# A minibinder on the helices of a RelE/ParE toxin

The starting design is a 72-residue minibinder that rests two helices and their connecting loop against a type II toxin-antitoxin system RelE/ParE family toxin from Sphingomonas sp.

Target sequence: MKIVWTPVAEVDRDRIWMFLAEQSVVGADKVEARLHQRLESLRGVPRQGRPIAEGRRELSIPDIQLRVIYRIAPEENAVRILRLWSTRQNREGP

Starting design: MSDEERFRELMAQFGRVLRRAREEGFTASDPYFQKAMRRFRRIARKLFGDTPELLREFLEALDRVEEEFRRR

A model of the two together, with the target as the first chain:
Amino acid sequence: MKIVWTPVAEVDRDRIWMFLAEQSVVGADKVEARLHQRLESLRGVPRQGRPIAEGRRELSIPDIQLRVIYRIAPEENAVRILRLWSTRQNREGP
Amino acid sequence: MSDEERFRELMAQFGRVLRRAREEGFTASDPYFQKAMRRFRRIARKLFGDTPELLREFLEALDRVEEEFRRR
């Protein structure tokens, strides 16, 4: 399956990156690399995130303090990334 | 929060990100700088989509900062 980012999720990613980069640019890039690695695992095991409302799933990535909200779209052969949420308080929430 | 306050806050945040990058040894030739510029423009379009004059002013300010950063 391929990974497809929605426009909203891309903005979530940008805002999280900006917040982290204020602290450490190197650290922000490491977080993003780790996120990418975890999303690659969804391509092979798309059901690993726990089910939540409205047919969505949540992948928790505690070592970088992020949660990924996604949906499996079999008709597109894709995992669609719907939201990215920081558990470091509410700075990245919609 | 008013659009003018959002403008000032986003510009200040951009300045802090670029200052941090320079402190960590990044230059304008690094892919990091283009990533930062792309991301700030994307957020500006979301925040100021209904305020075309502020969006234009923000994007022009980003262009000026990008030019100055490249000279370093």

Binder helix 1 runs past the target's M18 and E22 to the turn at S24. Helix 2 lies across the target's W17, with basic side chains reaching its D14, D29 and E32. Every structure and outcome here is calculated, and none is measured.

## Helix 2 over the target's tryptophan

What follows from changing the binder's A to P at position 36?

Prediction: binding is essentially unchanged, and the starting design stays. Proline rests on target W17 as alanine does. It usually strains a helix, but no net cost shows here.

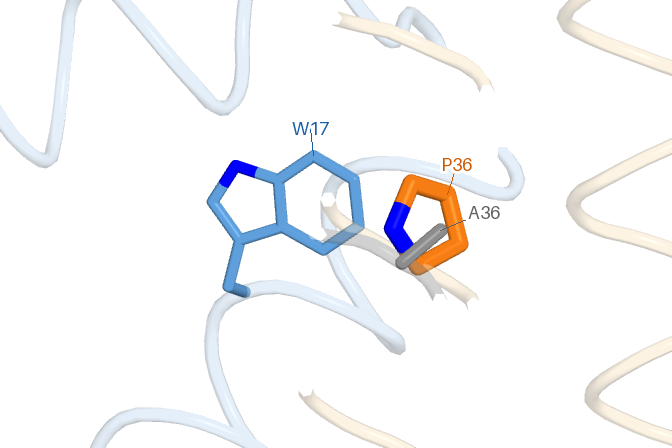
A to P at position 36 beside target W17, with the old side chain gray, the new one orange and target residues blue. Dashes in these pictures mark polar contacts in a single prediction; the text counts only contacts that most of the models share.

How does the design fare with R to E at position 39?

Prediction: this candidate is inferior by the score. The arginine lies on target W17 and forms salt bridges with D14 and E32. Glutamate probably repels those acids, though the model cannot place the candidate reliably.

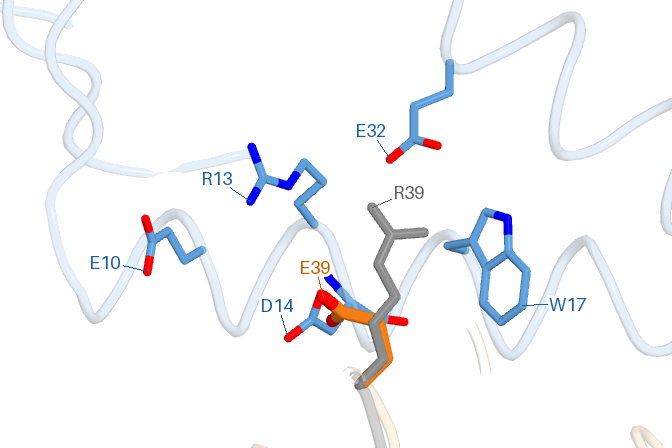
R to E at position 39, overlaid on the earlier pose, with target E10, R13, D14, W17 and E32.

## Contacts across both helices

What about R to F at position 20 with E to Q at position 24?

Prediction: binding is reduced. In the starting design, these helix 1 residues hydrogen bond to the target backbone, R20 at E22 and E24 at V25 and V26. Phenylalanine's side chain cannot make such bonds, but with two changes and an uncertain pose, the cause stays open.

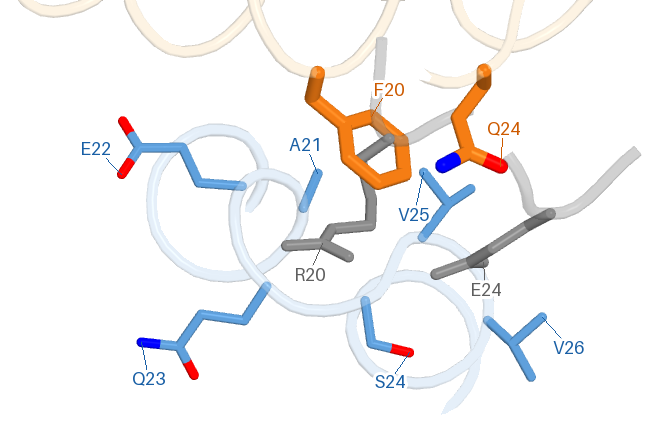
R to F at position 20 and E to Q at position 24, beside target A21 through V26.

Suppose we combine V to L at position 17 with Y to L at position 32?

Prediction: the score is about level, so neither is kept. Binder L17 touches target A21 but gives up valine's contacts with W17 and E22. On helix 2, L32 retains target V25 and adds D29. A loss and a gain may be cancelling.

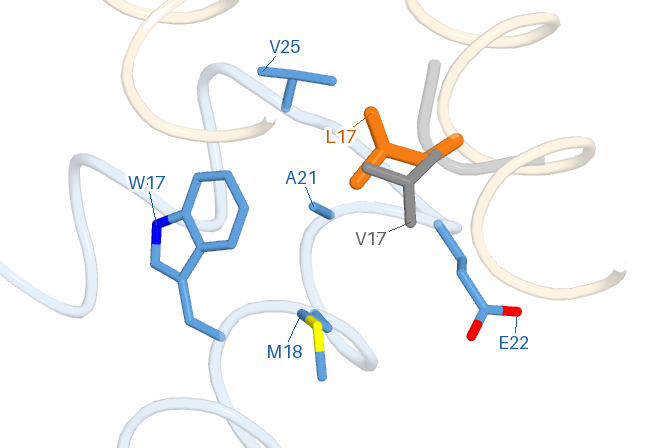
V to L at position 17, with target W17, M18, A21, E22 and V25.

What happens with Q to F at position 13 and R to M at position 39?

Prediction: the pair is computed to be strongly unfavorable. Neither replacement can reproduce the old polar contacts: binder Q13's hydrogen bond to target E22, and R39's salt bridges. Losing both may be the cause, but there is no dependable pose to confirm it.

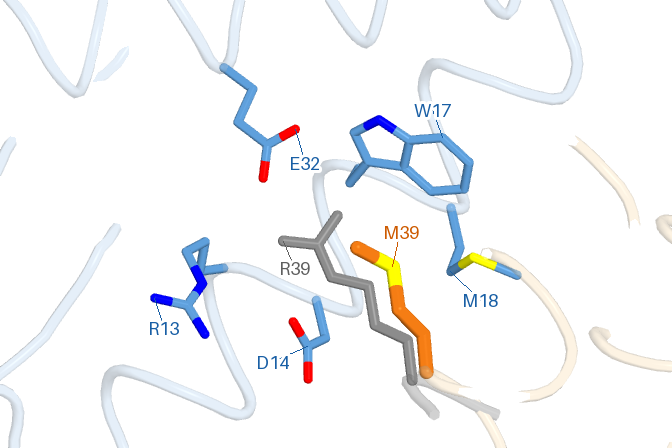
R to M at position 39, with target R13, D14, W17, M18 and E32.

Where does A to V at position 36 lead?

Prediction: binding is greatly improved, and this becomes the best design so far. Valine keeps the contact with target W17 and also reaches V25, suggesting that it fills hydrophobic space alanine leaves empty. Nearby, binder F40 gains a contact with W17, while K46 pairs with target E10.

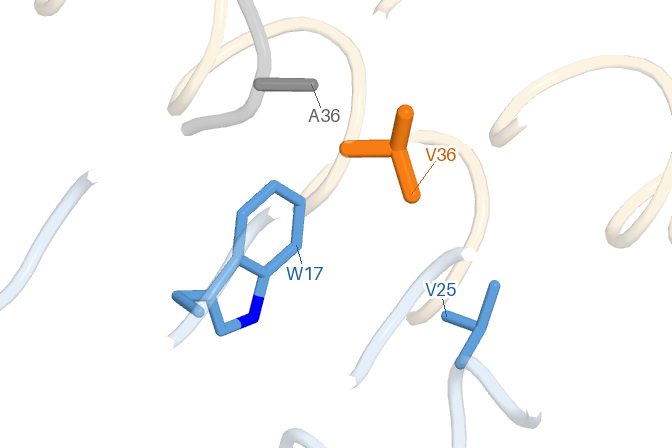
A to V at position 36, with target W17 and V25.

With that valine in place, what do V to F at position 17 and V to I at position 36 do?

Prediction: the candidate is far inferior by the score. Binder F17 adds target M18 to its contacts with A21 and E22, but I36 keeps only W17, and binder F26 loses target V25. The extra bulk may disturb the fit, though neither change is isolated.

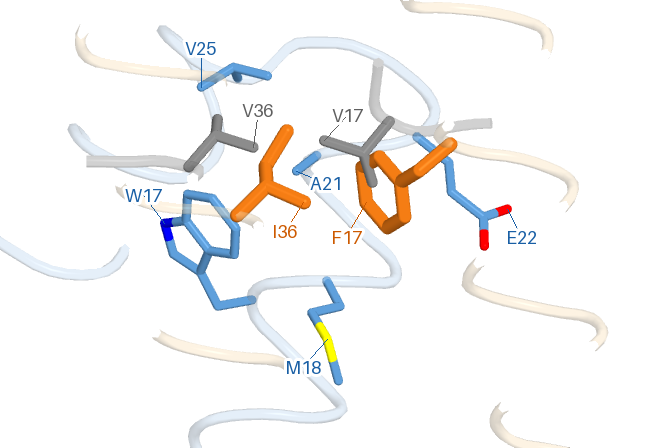
V to F at position 17 and V to I at position 36, with target W17, M18, A21, E22 and V25.

And K to E at position 46, farther along helix 2?

Prediction: binding is sharply reduced. Lysine forms salt bridges with target E10 and D14, whereas glutamate only leans against V11. Placing a negative charge near those acids is the likely problem.

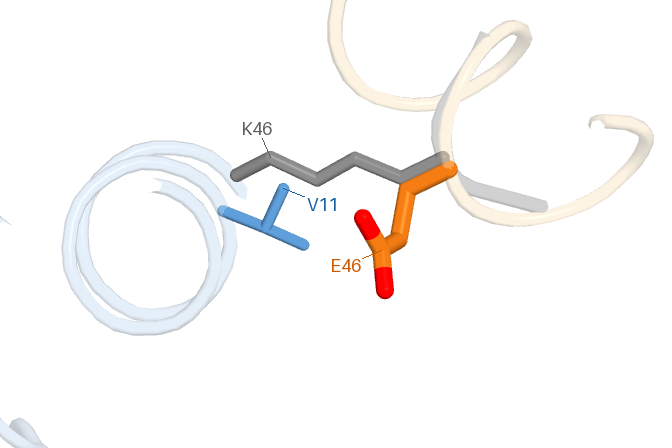
K to E at position 46 beside target V11, with the old binder overlaid on the new pose.

## Around the target's turn

What is the effect of R to L at position 20?

Prediction: this change is computed to be highly unfavorable. Arginine lies along target E22, Q23 and S24, hydrogen bonding to the backbone of the first two. Leucine merely grazes A21, Q23 and S24. The site appears to need a long hydrogen bond donor, which phenylalanine also fails to supply.

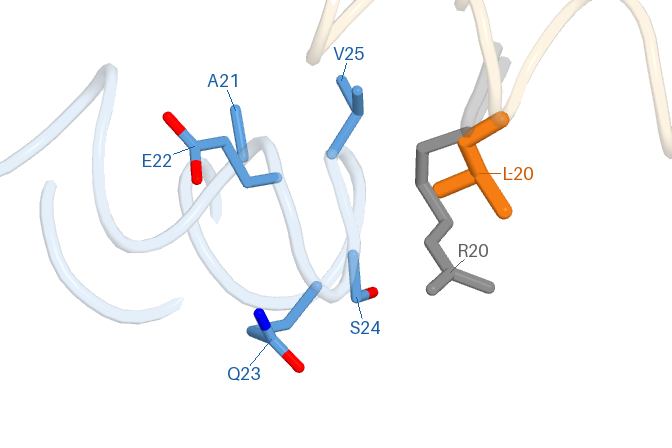
R to L at position 20, beside target A21 through V25.

How does Y to L at position 32 do by itself?

Prediction: it is superior by the score and joins V36 in the best design so far. Both side chains touch target V25, V26 and D29, so the direct contacts do not explain the gain. The smaller leucine may let its neighbors settle, since binder R20 and E24 now pack against target V25.

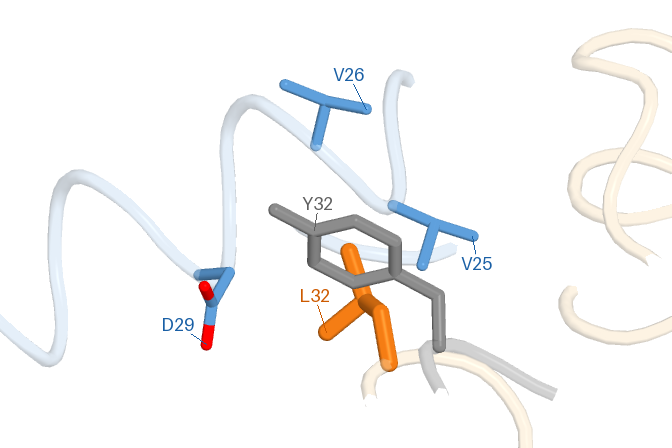
Y to L at position 32, with target V25, V26 and D29.

What comes of E to F at position 24?

Prediction: binding is much reduced, and the pose becomes uncertain. Glutamate hydrogen bonds to target S24 and the backbone of V25 and V26, where a helix begins. A bulky ring that cannot accept those bonds probably suits this polar spot poorly.

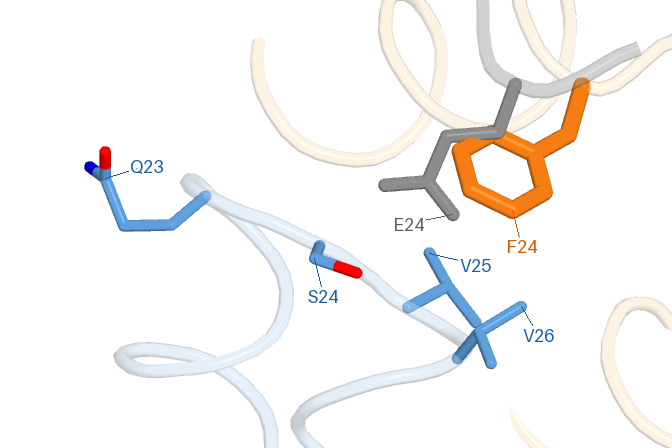
E to F at position 24, beside target Q23 through V26.

What if we make L to Q at position 10 and E to D at position 24?

Prediction: binding is about unchanged, and the pair is left behind. Binder Q10 only brushes target M18, which leucine packs against, and the shorter D24 loses the hydrogen bonds and just skims Q23. New contacts, including binder F14 with target M18, may compensate. Glutamate's bonds therefore seem dispensable in some settings.

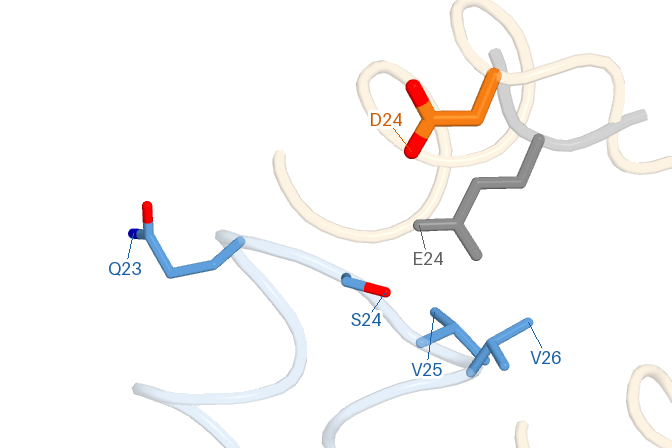
E to D at position 24, beside target Q23 through V26.

How about E to Q at both position 9 and position 24?

Prediction: the score hardly moves, so the best design so far stands. Position 9 has no lasting target contact either way. Binder Q24 still hydrogen bonds to target S24 and the V25 backbone, so a negative charge appears optional. This also casts suspicion on F20 in the earlier pairing with Q24.

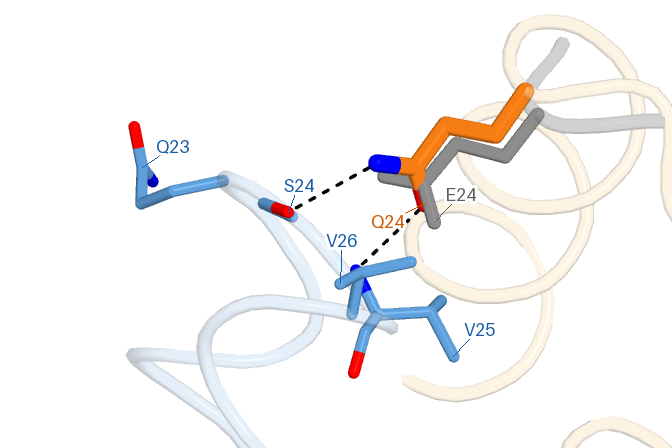
E to Q at position 24, beside target Q23 through V26.

## The hydrophobic center and its edges

What results from V to R at position 36 with I to M at position 43?

Prediction: together they are computed to be very unfavorable. Binder R36 keeps target W17 and gains a salt bridge with D29, while M43 touches D14 and M18 as isoleucine does. However, binder L32 loses target V25 and R20 loses a backbone bond. Arginine may crowd the center, although methionine could share the blame.

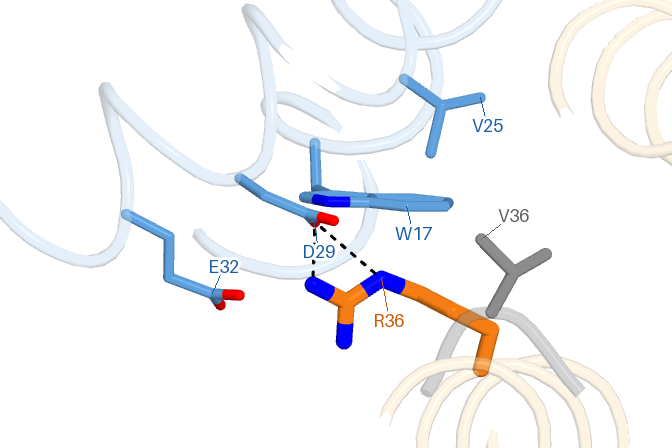
V to R at position 36, with target W17, V25, D29 and E32.

What do we get from E to R at position 24 and L to F at position 32?

Prediction: binding is reduced. Binder R24 loses glutamate's hydrogen bonds and scarcely meets target V25 and V26. F32 keeps V25 but trades V26 and D29 for W17 and A21, and binder F26 loses both target valines. Either change could be unsettling the packing at the turn.

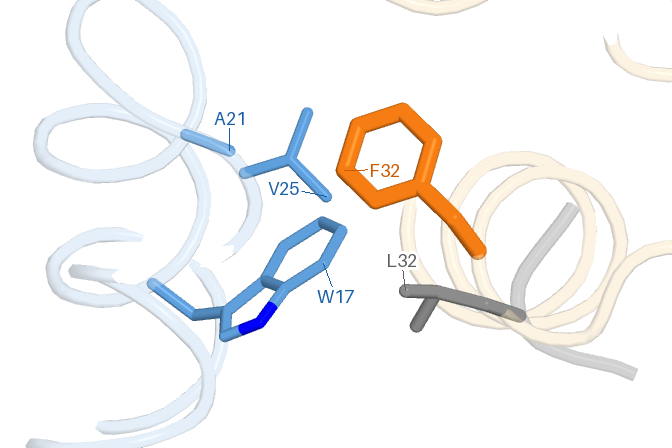
L to F at position 32, with target W17, A21 and V25 and the old binder overlaid on the new pose.

How do F to L at position 40 and I to D at position 43 fare?

Prediction: by the score, this candidate is greatly inferior. Binder L40 keeps target M18 but no longer reaches W17. D43 has no stable contact, where isoleucine packs against target D14 and M18. Lost hydrophobic cover and repulsion from D14 could both contribute.

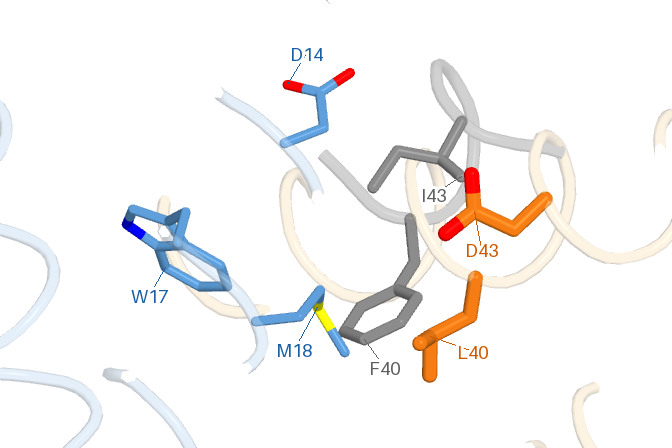
F to L at position 40 and I to D at position 43, with target D14, W17 and M18.

What happens when Q to R at position 13 accompanies R to F at position 39?

Prediction: binding is improved, and both changes enter the best design so far. Binder R13 keeps target M18 and adds a salt bridge with E22. F39 gives up arginine's salt bridge with target E32 but spreads across D14, W17 and M18. A broad ring may repay that loss in a way methionine might not, but the credit belongs to the pair.

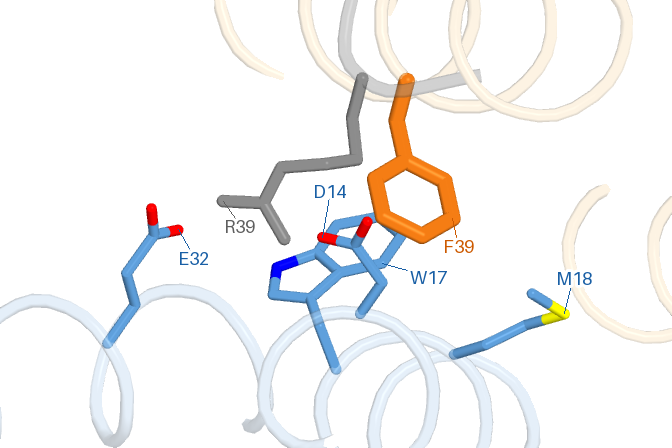
R to F at position 39, with target D14, W17, M18 and E32.

And R to L at position 13 with F to Y at position 26?

Prediction: the combination is computed to be strongly unfavorable. Binder L13 still touches target M18 and E22 but has no salt bridge. In the loop, Y26 contacts target V26 instead of V25, and binder L10 and F40 both lose M18. Position 13 may prefer a polar partner for E22, though the tyrosine could also be responsible.

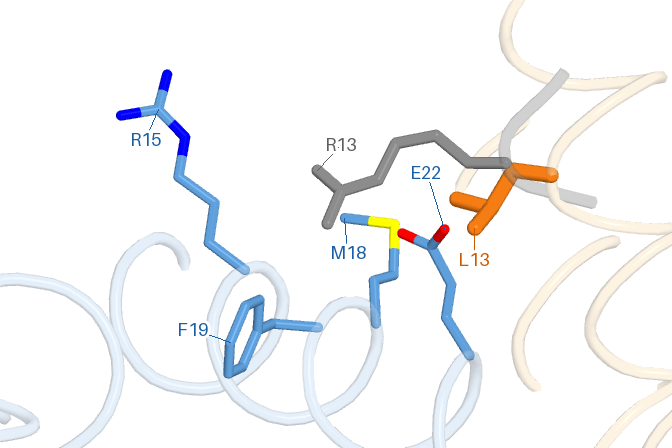
R to L at position 13, with target R15, M18, F19 and E22.

## The whole interface

The best design overall carries Q to R at position 13, Y to L at position 32, A to V at position 36 and R to F at position 39. It is far superior to the start by the score, with a confidently modelled interface.

Final design: MSDEERFRELMARFGRVLRRAREEGFTASDPLFQKVMRFFRRIARKLFGDTPELLREFLEALDRVEEEFRRR

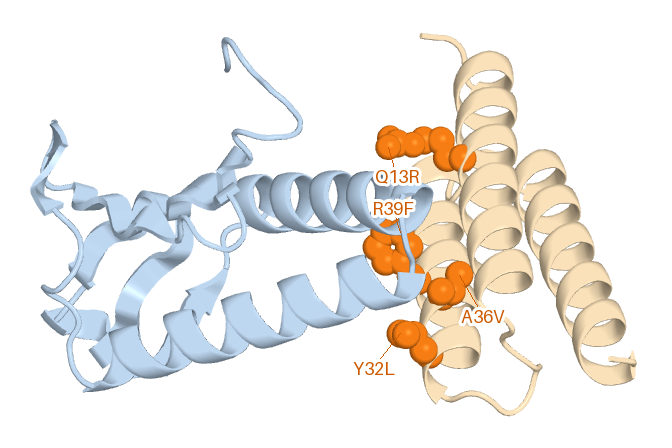
The final complex, with the target pale blue, the binder pale orange and side chains that differ from the start as orange spheres.

The predictions favor hydrophobic cover for the target's W17, M18 and V25. Valine at binder position 36 and leucine at 32 each help as single changes, and phenylalanines at 26, 39 and 40 extend that cover. Candidates with larger residues at 36, or phenylalanine at 17 or 32, fare worse, though always alongside another change.

Around this center, the predictions favor positive side chains facing the target's acids: binder R13 and R16 at E22, K35 at D29 and E32, and R42 and K46 at D14. They also favor arginine at position 20 for bonding to the target backbone, and glutamate, glutamine or aspartate at 24. They argue against acids at 39, 46 and probably 43, and against hydrophobic replacements at 20, 24 and probably 13.